Tuning a nanobody against a bacterial UPF0235 protein

The target is the bacterial UPF0235 protein A2945_00530, possibly just one domain of it, and the binder is a 120-residue nanobody.

Target sequence: MKIFVRVKPNAKEERVEKIDPPQGRAGEPHFKVSVKEPPTEGRANWAVERIIGKHFGVPPSRVRIVSGRASREKIVEIM

Starting nanobody: QVQLVESGGGMVQPGGSLRLSCAASGFTFDYITDSWVRRAPGKGPEWVSDIASLGGYTWYADSVKGRFTISRDNAKNTLYLQMNSLKPEDTALYYCARIEYSDYYRTEHWGQGTQVTVSS

Backbone model:
């Protein structure tokens, strides 16, 4: 399963919110993901895999950012 | 460069216990995910457990919940799997793995495995 994620790093609290897709785009679910970690040195990416895993009830090793690792807009695969 | 070496496997009767260790060489990083994965004869890999080194978050496969405990000693850079109430279906080659994160890469490191055999 693939999802679209918009990441807010350096947040006060961790949060996963389902959001509407951008105008004119249908298909895969979109989420806003807030993480406390900074957006550098892979820290936010580690946190995204962990919190998405928590949200869907899967271990972080089975969550993989497949696109946009250096971007706030990411495609994440849940295996 | 990270190298992972598993140990602590062996033969044990059903109902017995073993503790597996995974010694990691190299630098300890705060932002990693460590895993145990097993491979039974003639089968593909089966995920067993994850631990995120920050905050002590742990995950278990349904087949091992309540029997296995993953833990980590950060001072020794060592990952553990305590296996209690072992069953014949737990017989497998057990691997540890470490996922490291950067802005551009997600890197997996694997050990060579340690054999666990549960038999009468």
């Amino acid at each position: 399963m693939k999802i679209f994620v918009r990441v807010k790093p350096n947040a006060k609290e961790e949060r996963v919110e389902k959001i509407d897709p951008p105008q004119g785009r249908a298909g895969e679910p979109h989420f806003k993901v807030s993480v406390k970690e900074p957006p550098t040195e892979g820290r936010a990416n580690w946190a995204v895999e962990r919190i998405i895993g928590k949200h869907f009830g899967v271990p972080p090793s089975r969550v993989r950012i497949v696109s946009g690792r250096a971007s706030r807009e990411k495609i994440v695969e849940i295996m | 460069q990270v190298q992972l070496v598993e140990s602590g496997g062996g033969m044990v009767q059903p109902g017995g216990s073993l503790r597996l260790s995974c010694a990691a060489s190299g630098f300890t990083f705060d932002y990693i995910t460590d895993s145990w994965v097993r491979r039974a004869p003639g089968k593909g890999p089966e995920w067993v457990s994850d631990i995120a080194s920050l905050g002590g978050y742990t995950w278990y496969a349904d087949s091992v919940k309540g029997r296995f405990t993953i833990s980590r000693d950060n001072a020794k850079n060592t990952l553990y799997l305590q296996m209690n109430s072992l069953k014949p279906e737990d017989t497998a080659l057990y691997y540890c793995a470490r996922i490291e994160y950067s802005d551009y890469y997600r890197t997996e490191h694997w050990g060579q495995g340690t054999q666990v055999t549960v038999s009468s």

The site spans a helical stretch carrying target W46, E49, R50 and K54, a loop containing target P59, P60 and S61, and neighbouring loops and strand. Numbering runs sequentially along each chain, without an antibody scheme, and CDR1 to CDR3 are the nanobody's binding loops.

Each variant makes one or more swaps in the working design, the best nanobody so far. All structures and outcomes here are computed, not measured.

1. Is Y104K an improvement over the starting design? Result: No, predicted binding is on par. In CDR3, Y104 rests against target A70, whereas the lysine only grazes target R69. The tyrosine's contact therefore seems to contribute little. The starting sequence remains the working design.

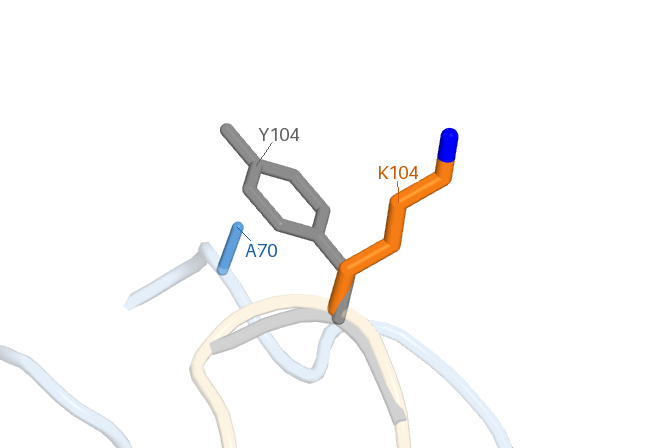
Y104K beside target A70, with the old side chain in gray, the new one in orange and the target in blue. Throughout, dashed lines are the polar contacts of just the one model drawn; the text goes by what most predictions agree on, which may be fewer bonds.

2. How does T33I+S35Q affect affinity? Result: Predicted affinity increases. Both swaps are in CDR1. T33 only brushes target W46, P60 and S61, while the larger, nonpolar isoleucine settles against W46 and P60. Position 35 stays in light contact with target S61, and binder Y101 gains a contact with target N45. Better hydrophobic packing is a plausible reason, though neither swap is tested alone. Both join the working design.

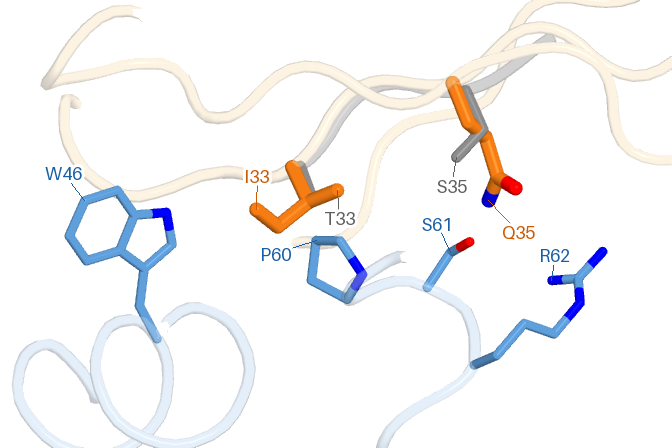
T33I+S35Q with target W46, P60, S61 and R62.

3. Should A52D+D103Y be a priority to make? Result: No, predicted binding falls. In CDR2, D52 turns alanine's faint contact with target R50 into a salt bridge. In CDR3, however, Y103 gives up the aspartate's hydrogen bonds to the backbone of target E41 and G42. Elsewhere, binder Y57 gains a hydrogen bond to target K54, but binder Y104 leaves target A70 and binder R106 loses its bond to the target V63 backbone. The CDR3 losses may outweigh the gains. Neither swap is kept.

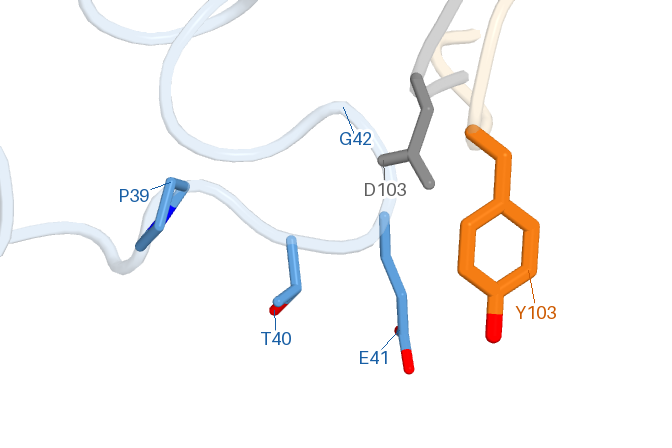
D103Y beside target P39, T40, E41 and G42.

4. Would one expect Y31D+I99L to bind less well than the working design? Result: Yes, far weaker binding is expected. Beforehand, Y31 in CDR1 lies against target E37, R43 and W46, and I99 in CDR3 against target S61. The variant cannot be placed reliably, so its contacts are unknown. Trading a broad ring for a short acid near target E37 could be costly, but this pair alone cannot assign blame. The working design stands.

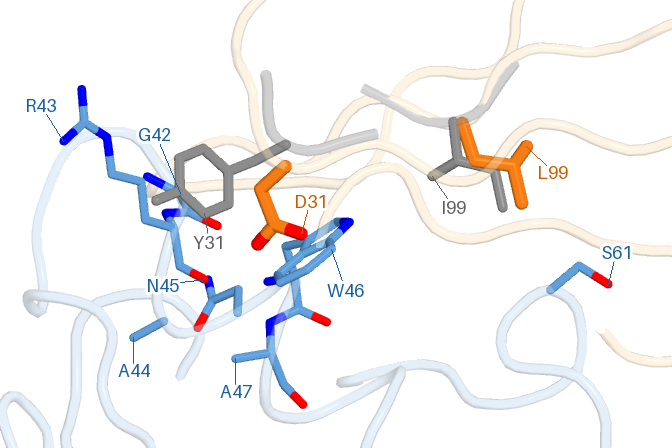
Y31D+I99L laid onto the earlier design's pose, near target R43, W46 and S61.

5. Is D50M expected to keep, gain or lose binding? Result: It is predicted to lose a great deal. D50 in CDR2 sits against target P59 and P60 and hydrogen-bonds to both the backbone and side chain of target S61. With methionine, no dependable binding geometry emerges. Its nonpolar side chain cannot reproduce those bonds, which probably contributes to the loss. D50 stays.

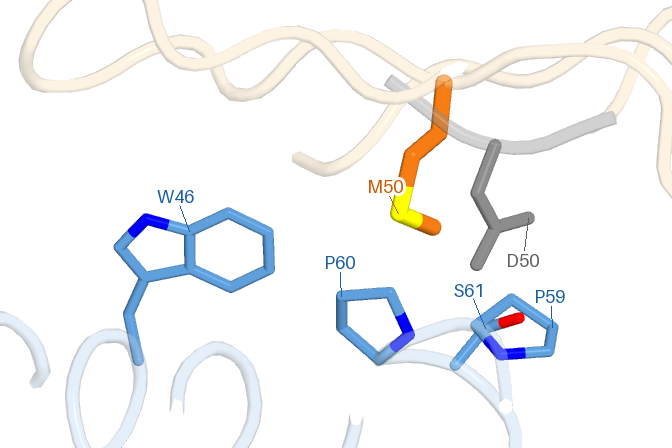
D50M with target W46, P59, P60 and S61.

6. Does I32S+I99L improve on the working design? Result: Yes, it is a predicted improvement. In CDR1, residue 32 hydrogen-bonds to target W46 through its own backbone, before and after, and leucine at 99 meets target S61 as isoleucine did. Binder R106, meanwhile, gains a bond to the target P60 backbone and moves clear of the like-charged target R69, which may be the benefit. Both swaps are carried forward. Since leucine is tolerated here, Y31D becomes the likelier culprit in variant 4.

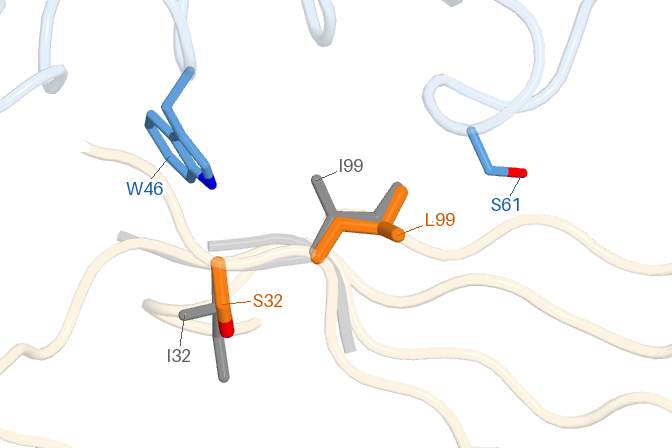
I32S+I99L with target W46 and S61.

7. What does Y57R do to affinity? Result: Computed affinity drops sharply. Y57 in CDR2 leans on target R50, and the arginine variant has no trustworthy placement. With target K54 also nearby, the likely trouble is a positive charge brought to an already positive patch. The swap is dropped.

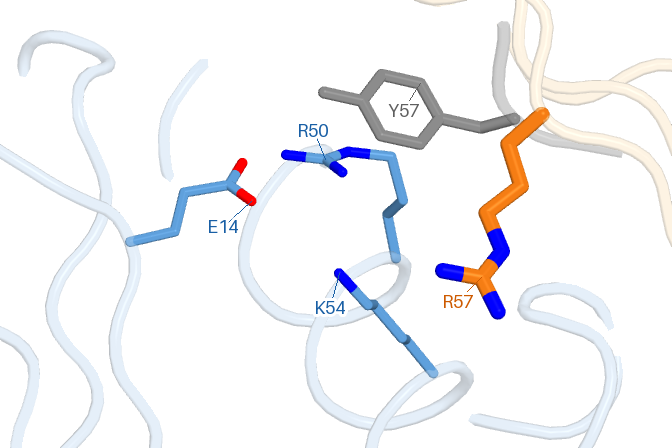
Y57R with target E14, R50 and K54.

8. Does Y104W deserve priority? Result: No, modelled binding falls. Tryptophan rests on target A70 just as tyrosine does, so the contacts leave the decline unexplained. Taken with the lysine variant, this suggests little reward for aromatic bulk at this CDR3 position. Y104 is retained.

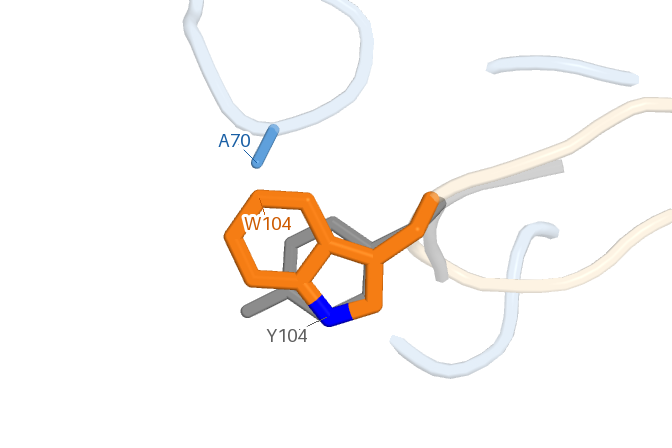
Y104W beside target A70.

9. Should we anticipate weaker binding from F29S? Result: No, better binding is predicted. Neither phenylalanine nor serine at this CDR1 position makes lasting contact with the target, so the contacts offer no explanation. An indirect effect on loop shape is possible, but only a guess. F29S enters the working design.

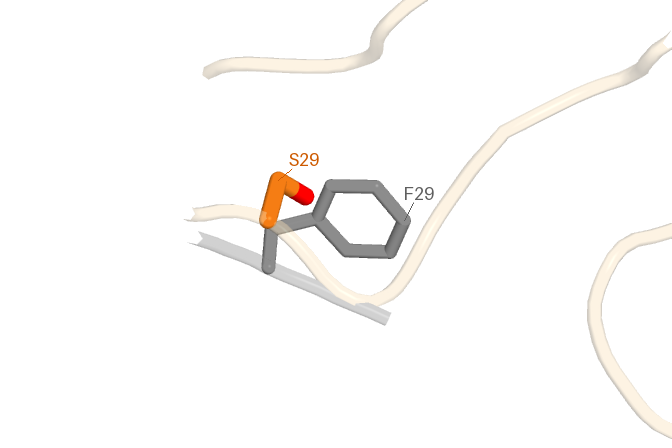
F29S, with no target residue close enough to be drawn.

10. Will D50Q+Y104E keep, gain or lose binding? Result: A large loss is predicted. The swaps replace the aspartate bonded to target S61 and the tyrosine on target A70, and the modelled complex is too uncertain to read new contacts from. Suspicion leans toward D50Q, since position 50 has already proved sensitive while 104 accepts lysine, but the glutamate may contribute. Both are discarded.

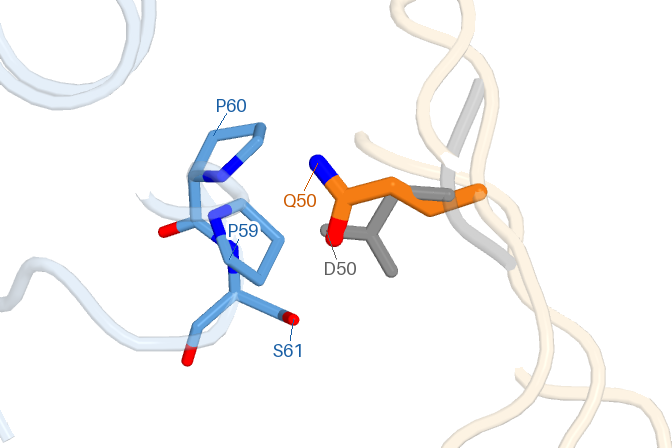
D50Q superimposed on the earlier design's pose, with target P59, P60 and S61.

11. Is Y101M+Y105G a step forward? Result: No, the prediction is a long step backward. Y101 in CDR3 lies across target G42, N45, W46 and E49 and hydrogen-bonds to E49, while binder Y105 merely skims target R69. The variant finds no convincing fit. Methionine lacks both the ring and the hydroxyl of Y101, and glycine may loosen the loop, so either could be responsible. Both tyrosines stay.

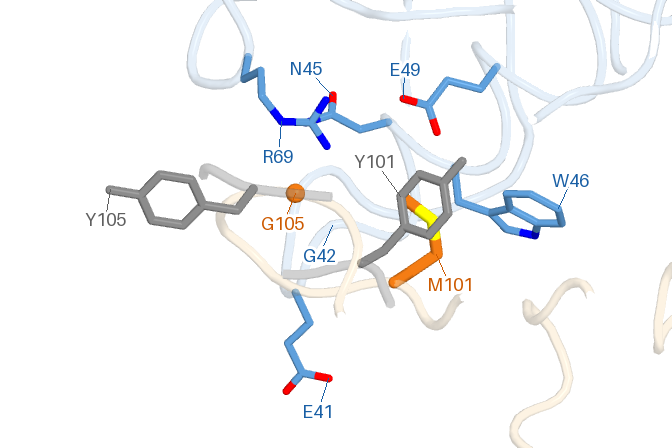
Y101M+Y105G with target G42, N45, W46, E49 and R69.

12. How does affinity respond to L54V+W59V? Result: Predicted affinity decreases. Both swaps shrink CDR2 side chains. Valine at 54 keeps leucine's contact with target W46, but valine at 59 reaches only target P59, where tryptophan also covered R50 and P60. Binder A52 and Y57 pick up contacts nearby, while binder R106 loses its bond to the target P60 backbone. The missing tryptophan surface looks the likelier cause, though it is not isolated. Neither swap is adopted.

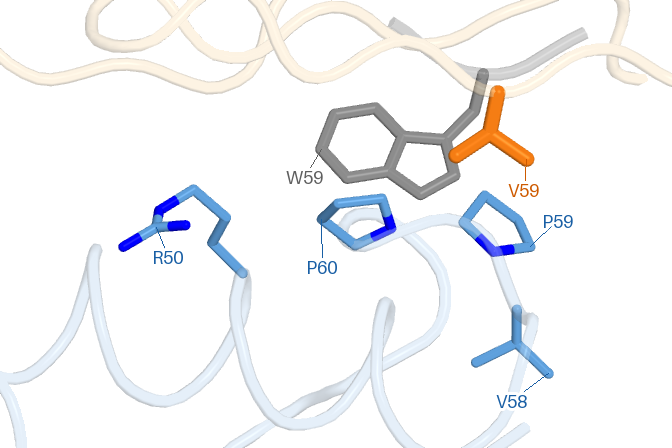
W59V with target R50, V58, P59 and P60.

13. Should W59I+R106D move up the list to make? Result: No, predicted binding falls steeply. R106 in CDR3 forms a salt bridge with target E49 and hydrogen-bonds to the backbone of target P60, S61 and V63. Aspartate's side chain cannot donate those bonds and could repel E49, while isoleucine offers the target prolines less surface than binder W59. These are inferences, as the variant's position on the target is unresolved. The working design is unchanged.

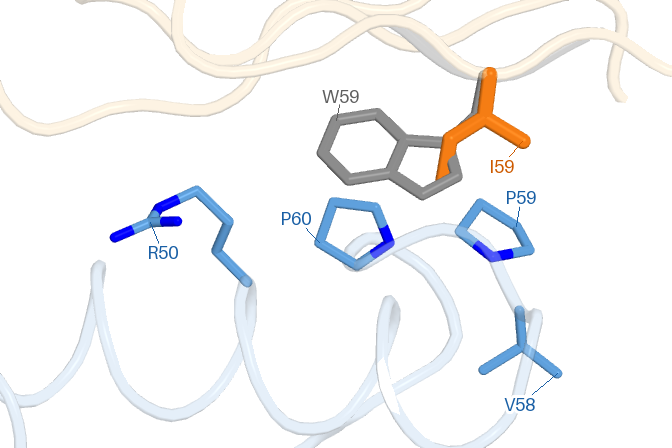
W59I laid over the earlier design's pose, with target R50, V58, P59 and P60.

14. Would S53W+R106E be expected to bind less well? Result: Yes, much weaker binding is expected. In CDR2, S53 lightly touches target W46, and the tryptophan finds no stable partner. At 106, the backbone bonds disappear and the salt bridge to target E49 becomes a meeting of like charges. New salt bridges, from binder E106 to target R69 and binder E108 to target R64, apparently cannot compensate. The charge reversal is the stronger suspect, and both swaps are left behind.

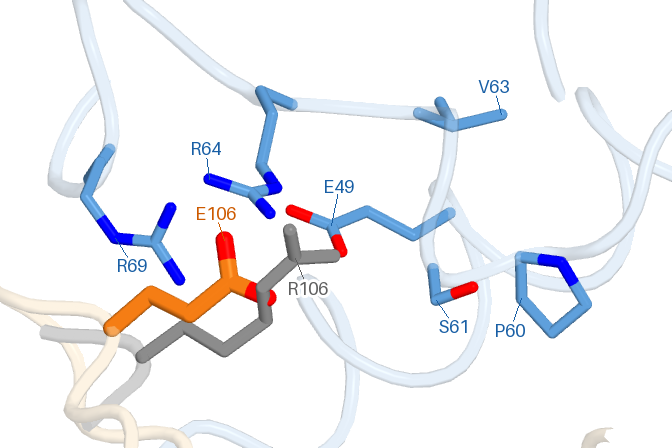
R106E with target E49, P60, S61, V63, R64 and R69.

15. Is Y31W+D50N likely to hold, gain or lose binding? Result: It is predicted to lose heavily. In the working design, Y31 covers target R43 and W46, and D50 bonds to target S61. The variant yields no reliable complex. Asparagine is close to aspartate in size but replaces a charged oxygen with a hydrogen-bond donor, which may not suit the target loop. The bulkier ring at 31 could also interfere. Neither swap is kept.

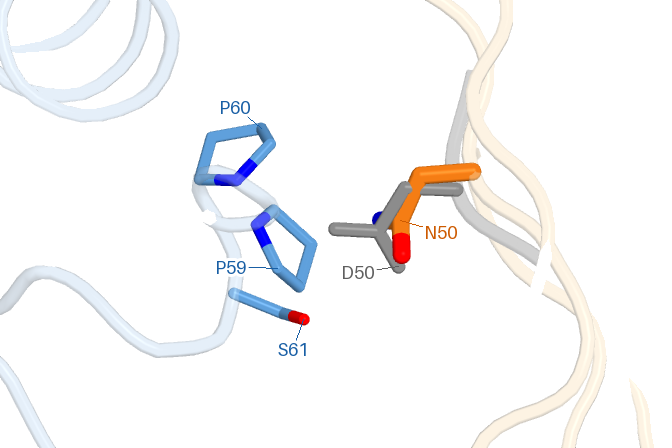
D50N placed on the earlier design's pose, with target P59, P60 and S61.

16. Is Y57D an improvement over the working design? Result: Yes, predicted binding improves. Where tyrosine simply leaned on target R50, aspartate forms salt bridges with both R50 and K54. Binder A52 now meets target R50, and binder W59 trades that contact for target K54. Together with the opposite outcome for arginine, this single swap points to charge complementarity. Y57D is carried forward.

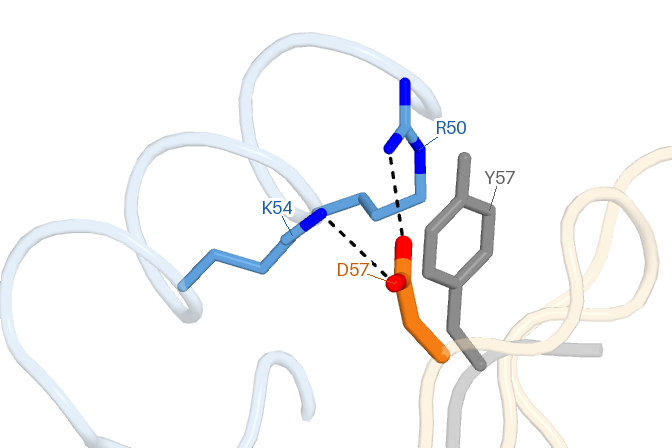
Y57D with target R50 and K54.

The best design overall is variant 16, which carries F29S+I32S+T33I+S35Q+Y57D+I99L. It is predicted to bind far better than the starting nanobody, and its interface is modelled with confidence.

Final nanobody: QVQLVESGGGMVQPGGSLRLSCAASGFTSDYSIDQWVRRAPGKGPEWVSDIASLGGDTWYADSVKGRFTISRDNAKNTLYLQMNSLKPEDTALYYCARLEYSDYYRTEHWGQGTQVTVSS

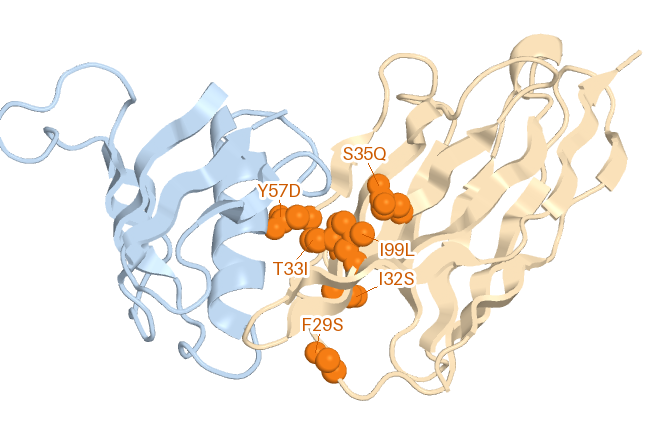
The final complex, with the target in pale blue, the binder in pale orange and the side chains that differ from the start as orange spheres.

So what does this target want? The predictions favor matched charges along its helix: aspartate at binder position 57 facing target R50 and K54, and arginine at 106 pairing with target E49 and the nearby backbone. They also favor aspartate at binder position 50, bonded to target S61. Every variant replacing it fares far worse, though only methionine is tested alone. In the final model, binder Q35 also bonds to target S61, and binder D103 holds the backbone of target E41 and G42.

Around these polar anchors, the predictions favor aromatic and hydrophobic cover. Binder Y31, I33, L54 and Y101 gather around target W46, while binder W59 and framework W47 meet target P59. Serine is preferred to phenylalanine at binder position 29, for reasons the contacts do not reveal.

The predictions argue against arginine at binder position 57, tryptophan at 104 and replacing D50. Less directly, since the evidence comes from paired swaps, they discourage an acid at 106 or 31, smaller side chains at 59 or 101, and giving up D103. A new salt bridge does not ensure better predicted binding when existing hydrogen bonds are lost along the way.